Interviewer: A tyrosine in one of the target's loops draws side chains from two binder helices. It belongs to an iron chaperone from Aeromicrobium, possibly a single domain, and the binder is a 94-residue minibinder.

Target: MTERFETVDEYIASFPSEVQVILEEVRSTIKAAIPGSGETIRYQMPCATLGDRYLIHYAGWKKHVGLYPVPVAGADLEPEIAPLRSDTDTVKLMYDRPVPRELLARIVQFIAAKR

Starting binder: QLTFEEAFEAAHRLLEARKQGRRVRSEIIFEALYNFLERVIEALRRGKAEEVKEIIVEVFQLMSPDEAEWGYNIIKKNAPDHEELLDLLKKRFQ

What kind of evidence do we have?

Designer: Every structure and outcome is computed by a prediction model, and none is confirmed by experiment. Each candidate carries replacements in the binder and is compared with the baseline, the best design so far.

Interviewer: Start with tyrosine 34 to methionine and arginine 45 to isoleucine, both in helix 2.

Designer: Tyr34 rests against target Tyr43, that loop tyrosine, and Gln44, while Arg45 grazes target Thr2. The candidate comes out behind in the prediction. The binder docks differently, with Met34 reaching only Tyr43 and Ile45 making no steady contact. The ring's broad surface may be missed, but neither replacement is isolated.

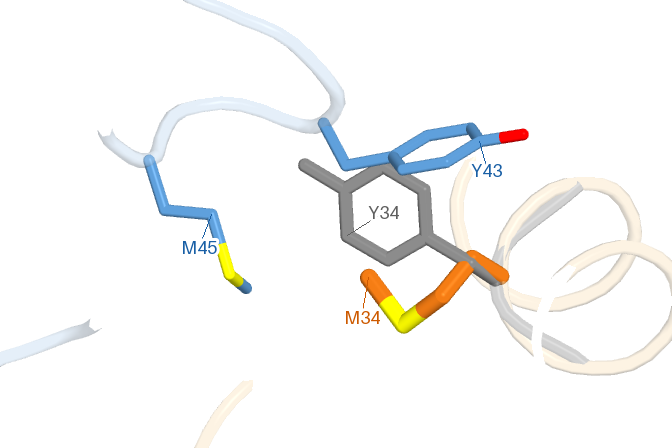
Tyrosine 34 to methionine near target Tyr43 and Met45, with the old binder overlaid on the new pose, the old side chain gray, the new orange and target residues blue. Dashes in these pictures mark polar contacts in a single prediction; the description keeps to bonds found in a majority of the models.

Interviewer: What about aspartate 66 to tyrosine, in helix 4?

Designer: Asp66 lies against target Trp61 and hydrogen-bonds to His64. This is predicted to be strongly deleterious. Tyr66 merely leans on His64, suggesting that a bulky ring cannot reproduce the short carboxylate's polar fit.

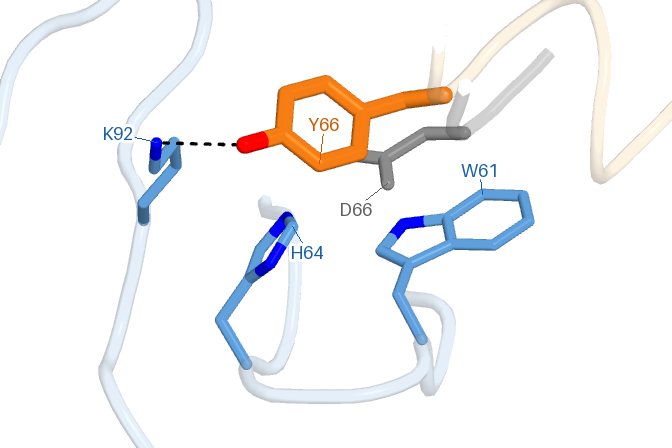
Aspartate 66 to tyrosine, with target Trp61, His64 and Lys92.

Interviewer: And valine 24 to isoleucine?

Designer: This loop residue hydrogen-bonds through its backbone to target Thr88. Isoleucine is superior by the score and enters the baseline. The backbone bond stays, and binder Glu31 gains a hydrogen bond to target Tyr43. With no new contact from Ile24 itself, the benefit may be indirect.

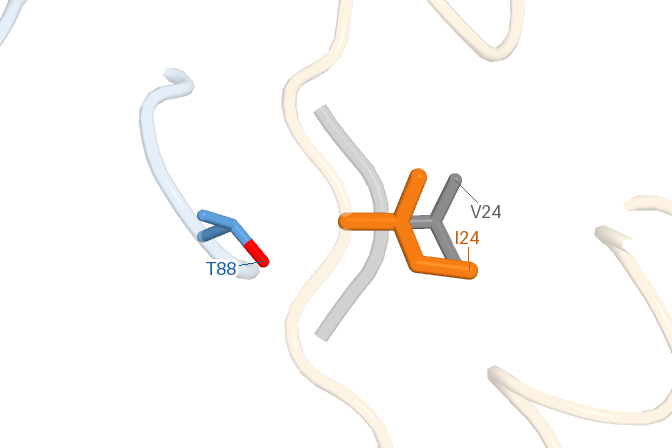
Valine 24 to isoleucine, beside target Thr88.

Interviewer: Glutamate 69 to alanine, in helix 4?

Designer: Glu69 touches target Trp61. The replacement is predicted to be neutral, so Glu69 stays. Alanine has no steady target contact, implying that this touch contributes little.

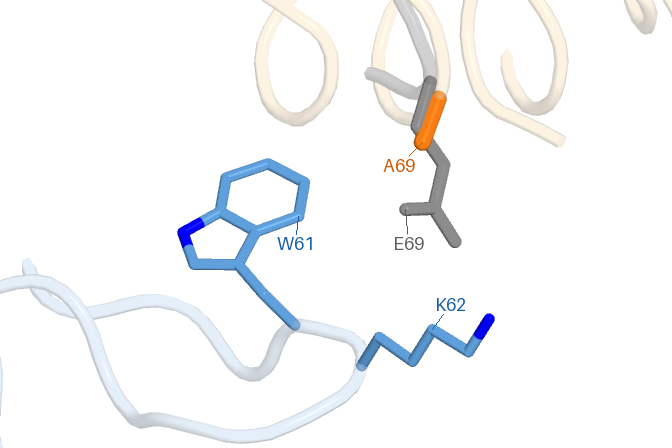
Glutamate 69 to alanine, near target Trp61 and Lys62.

Interviewer: Suppose tyrosine 34 to methionine comes with aspartate 66 to glutamate.

Designer: Tyr34 meets target Tyr43 and Gln44, and Asp66 meets Trp61 and His64. The pair comes out far behind in the prediction. Met34 keeps only Tyr43, while Glu66 turns to target Ser86, Asp87 and Lys92, forming a salt bridge with the lysine. The binder shifts and its loop loses contacts with target Thr88, which may outweigh the new bridge.

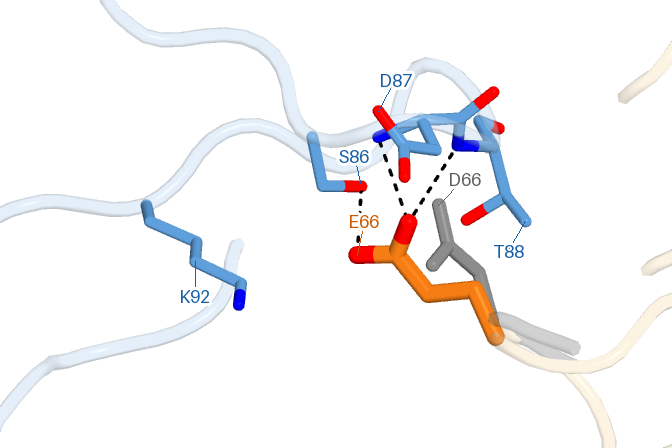
Aspartate 66 to glutamate near target Ser86, Asp87, Thr88 and Lys92, with the old binder overlaid on the new pose.

Interviewer: How about isoleucine 24 to glutamine with isoleucine 74 to leucine?

Designer: Ile24 has its backbone bond to target Thr88, and Ile74, in helix 4, sits against target Gln44. By the score, this candidate is inferior. Gln24 keeps the bond, but Leu74 only brushes Gln44, and binder Glu31 loses its hydrogen bond to Tyr43. Either replacement could be responsible.

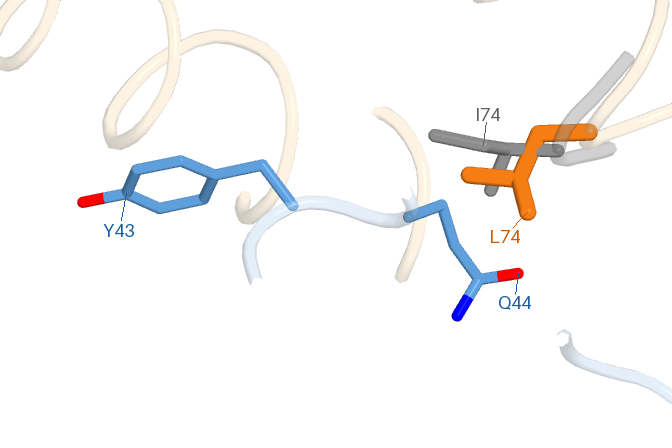
Isoleucine 74 to leucine, with target Tyr43 and Gln44.

Interviewer: Take aspartate 66 to asparagine and tryptophan 70 to phenylalanine.

Designer: Asp66 engages target Trp61 and His64. Trp70, also in helix 4, contacts target Met45 and Trp61 and hydrogen-bonds to the Tyr43 backbone. Together the replacements are predicted to be highly deleterious. Asn66 keeps its contacts but lacks the charge, and Phe70 nestles among those hydrophobic residues but cannot donate the hydrogen bond. Both losses may matter.

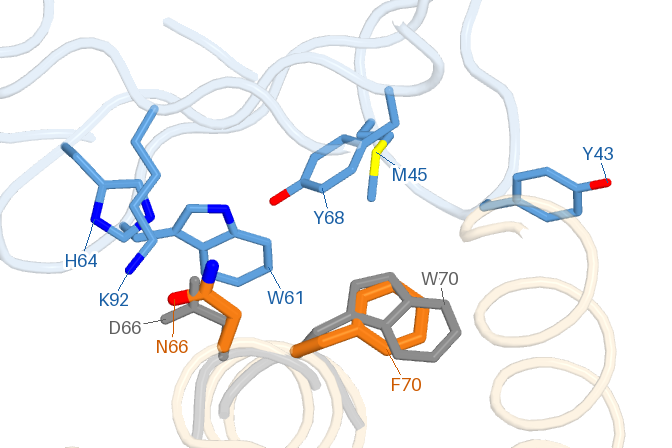
Tryptophan 70 to phenylalanine and aspartate 66 to asparagine, with target Tyr43, Met45, Trp61 and His64.

Interviewer: What does phenylalanine 30 to tyrosine do?

Designer: From helix 2, Phe30 presses against target Tyr43, Met45 and Tyr68. Tyrosine falls far behind in the prediction. It touches the same residues, though binder Glu31 loses its bond to Tyr43. Perhaps this hydrophobic patch accommodates an added hydroxyl poorly.

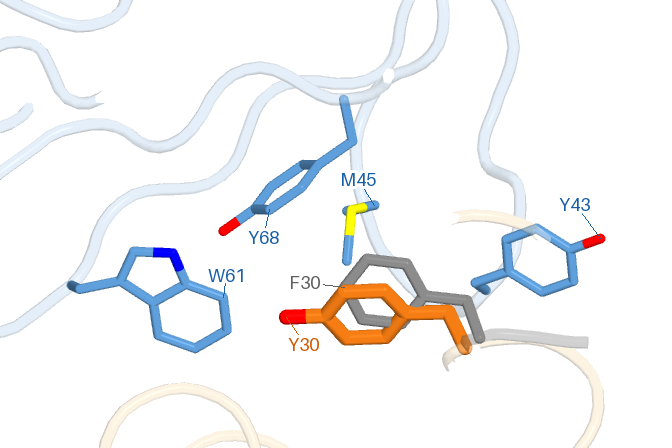
Phenylalanine 30 to tyrosine, among target Tyr43, Met45, Trp61 and Tyr68.

Interviewer: And serine 64 to threonine with tryptophan 70 to tyrosine?

Designer: Ser64, in a loop, has no steady target contact. Trp70 bonds to the target's Tyr43 backbone and touches Met45 and Trp61. The candidate comes out ahead in the prediction, and both replacements join the baseline. Thr64 also lacks a steady contact. Tyr70 keeps the hydrogen bond and adds packing against Tyr43, while binder Glu69 gains a bond to the target's Lys62 backbone. An aromatic ring with a donor plausibly suits this spot, though the credit cannot be divided.

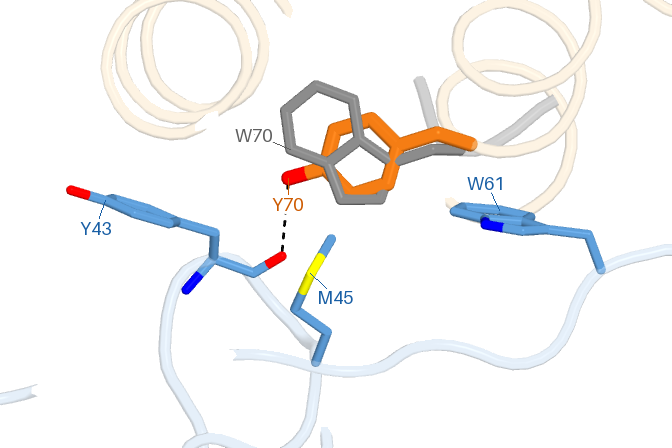
Tryptophan 70 to tyrosine, with target Tyr43, Met45 and Trp61.

Interviewer: Consider isoleucine 24 to leucine with asparagine 73 to leucine.

Designer: Ile24 holds target Thr88 through its backbone, and Asn73, in helix 4, has no steady partner on the target. The result is markedly inferior by the score. Leu24 retains the bond, Leu73 gains nothing, and contacts elsewhere both come and go. They offer no clear explanation.

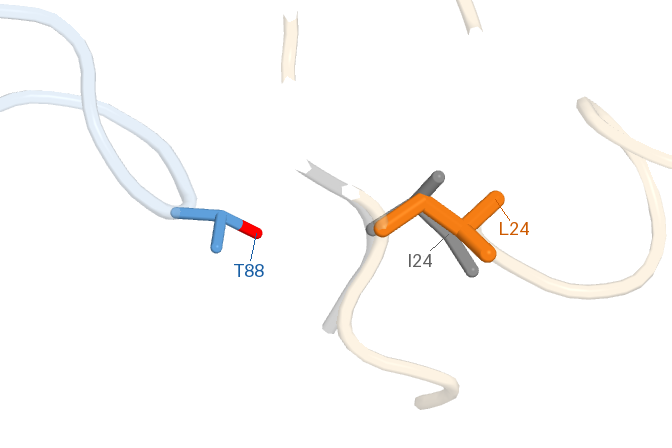
Isoleucine 24 to leucine, beside target Thr88.

Interviewer: Arginine 25 to serine, together with arginine 45 to leucine?

Designer: Arg25, in a loop, skims target Thr88 and Asp89, and Arg45 skims Thr2 and Glu3. This pair is predicted to be beneficial, and both are carried forward. Ser25 hydrogen-bonds to Asp89, Leu45 has no steady target contact, and binder Lys77 gains contact with target Phe5. A short hydroxyl side chain may meet the carboxylate more neatly than a flexible arginine, but Leu45 could contribute too.

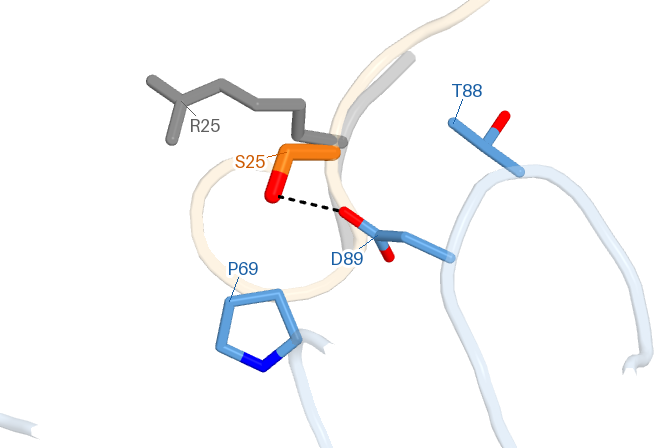
Arginine 25 to serine, with target Pro69, Thr88 and Asp89.

Interviewer: What happens with glutamate 31 to leucine?

Designer: Glu31, in helix 2, lies along target Tyr43. Leucine comes out behind in the prediction. It still touches Tyr43, while binder Lys77 loses target Phe5. The position may prefer a polar tip beside the tyrosine's hydroxyl.

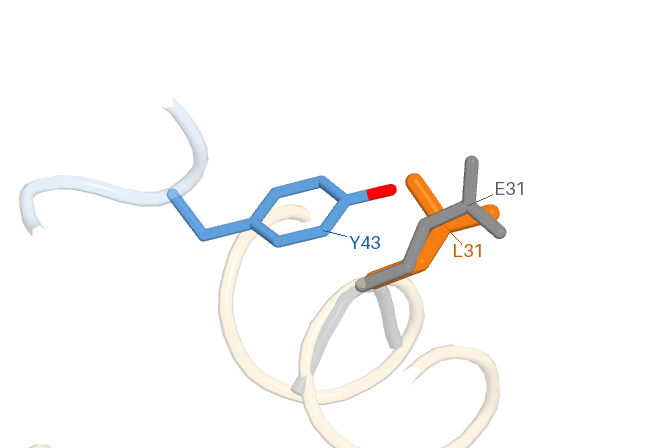
Glutamate 31 to leucine, against target Tyr43.

Interviewer: And serine 26 to tyrosine with glutamate 69 to methionine?

Designer: Ser26, in helix 2, touches target Tyr68 and bonds to Asp89 through both backbone and side chain. Glu69 contacts target Trp61 and Lys62, bonding to the latter's backbone. The score ranks this candidate as greatly inferior. Tyr26 reaches target Asp87 but gives up the side-chain bond, and Met69 keeps only Trp61. Alanine at 69 is neutral on an earlier baseline, which hints at Tyr26, but that baseline lacks the Lys62 bond.

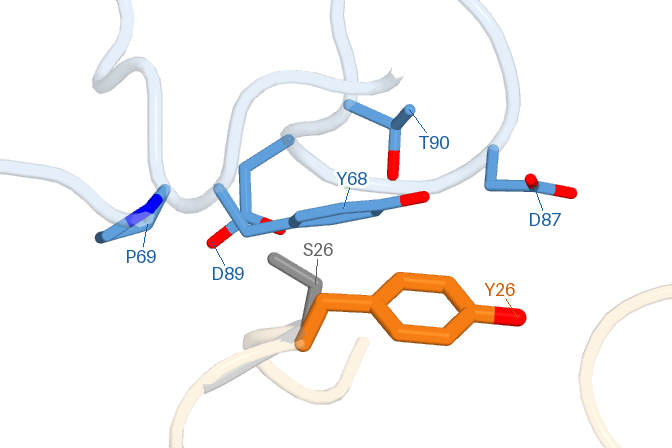
Serine 26 to tyrosine, with target Tyr68, Asp87 and Asp89.

Interviewer: How does glutamate 31 to alanine fare with lysine 77 to isoleucine?

Designer: Glu31 touches target Tyr43, and Lys77, in helix 4, stretches across target Glu3, Arg4 and Phe5. The prediction puts the pair far behind. Ala31 still meets Tyr43, but Ile77 reaches only Glu3. Lysine's length and positive charge may suit that stretch, although Ala31 could share the blame.

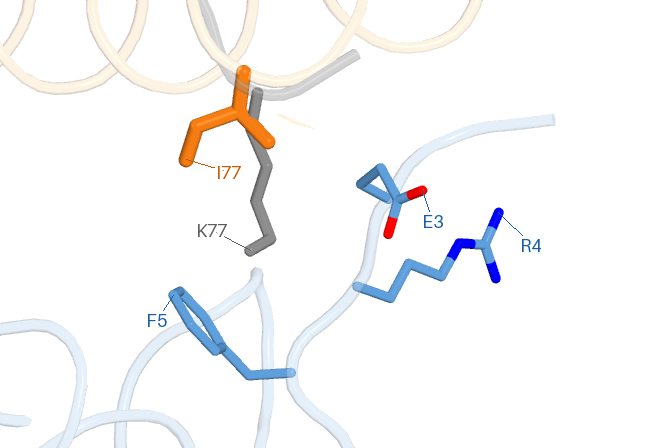
Lysine 77 to isoleucine, with target Glu3, Arg4 and Phe5.

Interviewer: What of tyrosine 70 to lysine?

Designer: Tyr70 fits against target Tyr43, Met45 and Trp61 and bonds to the Tyr43 backbone. Lysine is predicted to be severely deleterious. Only the Trp61 contact survives at this position, probably because a thin, charged chain cannot fill the ring's hydrophobic space.

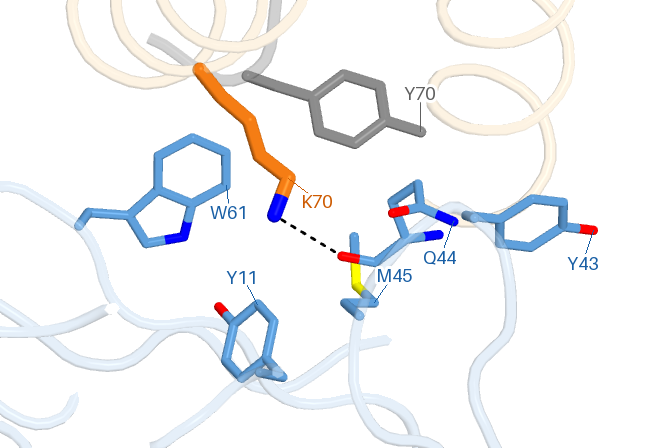
Tyrosine 70 to lysine, with target Tyr43, Gln44, Met45 and Trp61.

Interviewer: And glutamate 27 to aspartate with glutamate 38 to aspartate, both in helix 2?

Designer: Glu27 forms a salt bridge with target Arg42 and touches His57 and Pro69. Glu38 forms one with target Arg4 and touches Met1. This candidate is far inferior by the score. Both bridges vanish, as do the binder loop's hydrogen bonds to target Thr88 and Asp89. The charges are unchanged, so shorter reach is the likely cause, at one position or both.

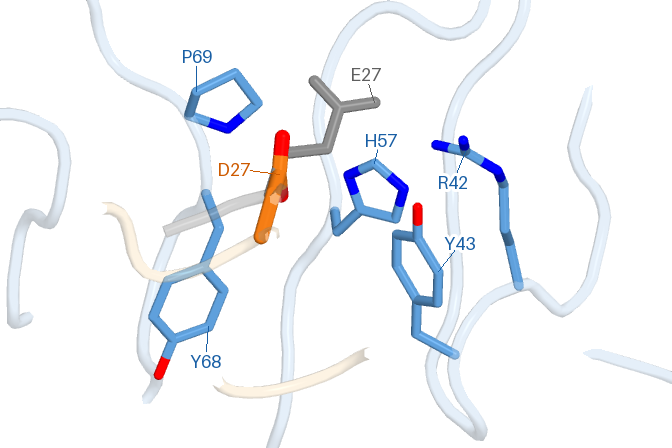
Glutamate 27 to aspartate, with target Arg42, Tyr43, His57 and Pro69.

Interviewer: Which design is best overall?

Designer: The baseline carrying Ile24, Ser25, Leu45, Thr64 and Tyr70. It comes out far ahead of the start in the prediction, with a confidently modelled interface.

Final binder: QLTFEEAFEAAHRLLEARKQGRRISSEIIFEALYNFLERVIEALLRGKAEEVKEIIVEVFQLMTPDEAEYGYNIIKKNAPDHEELLDLLKKRFQ

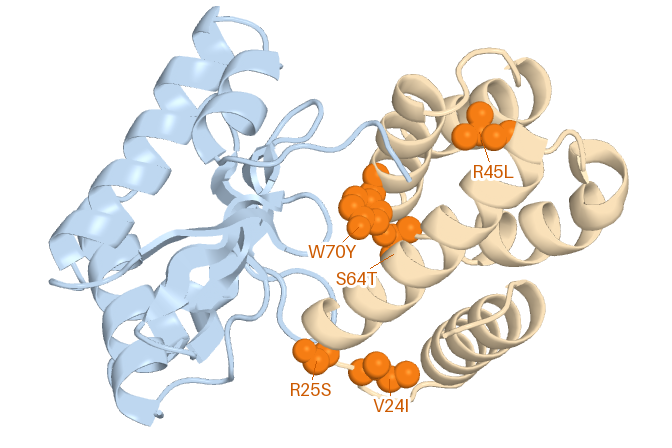
The final complex, with the target pale blue, the binder pale orange and side chains differing from the start as orange spheres.

Interviewer: So what does this target want from a binder?

Designer: The predictions favor aromatic rings around target Tyr43, Met45, Trp61 and Tyr68: phenylalanine at binder position 30, a ring that can donate a hydrogen bond at 70, and probably tyrosine at 34. In and beside the binder loop, they favor isoleucine at 24, bonding by its backbone to target Thr88, and serines at 25 and 26 facing Asp89. Charged side chains appear to need the right length: glutamates at binder positions 27 and 38 for target Arg42 and Arg4, aspartate at 66 for His64, and lysine at 77 along Glu3 to Phe5. They disfavor a hydroxyl on the ring at 30, leucine at 31, tyrosine at 66 and lysine at 70, and, less certainly, bulk at 26 or shortened glutamates.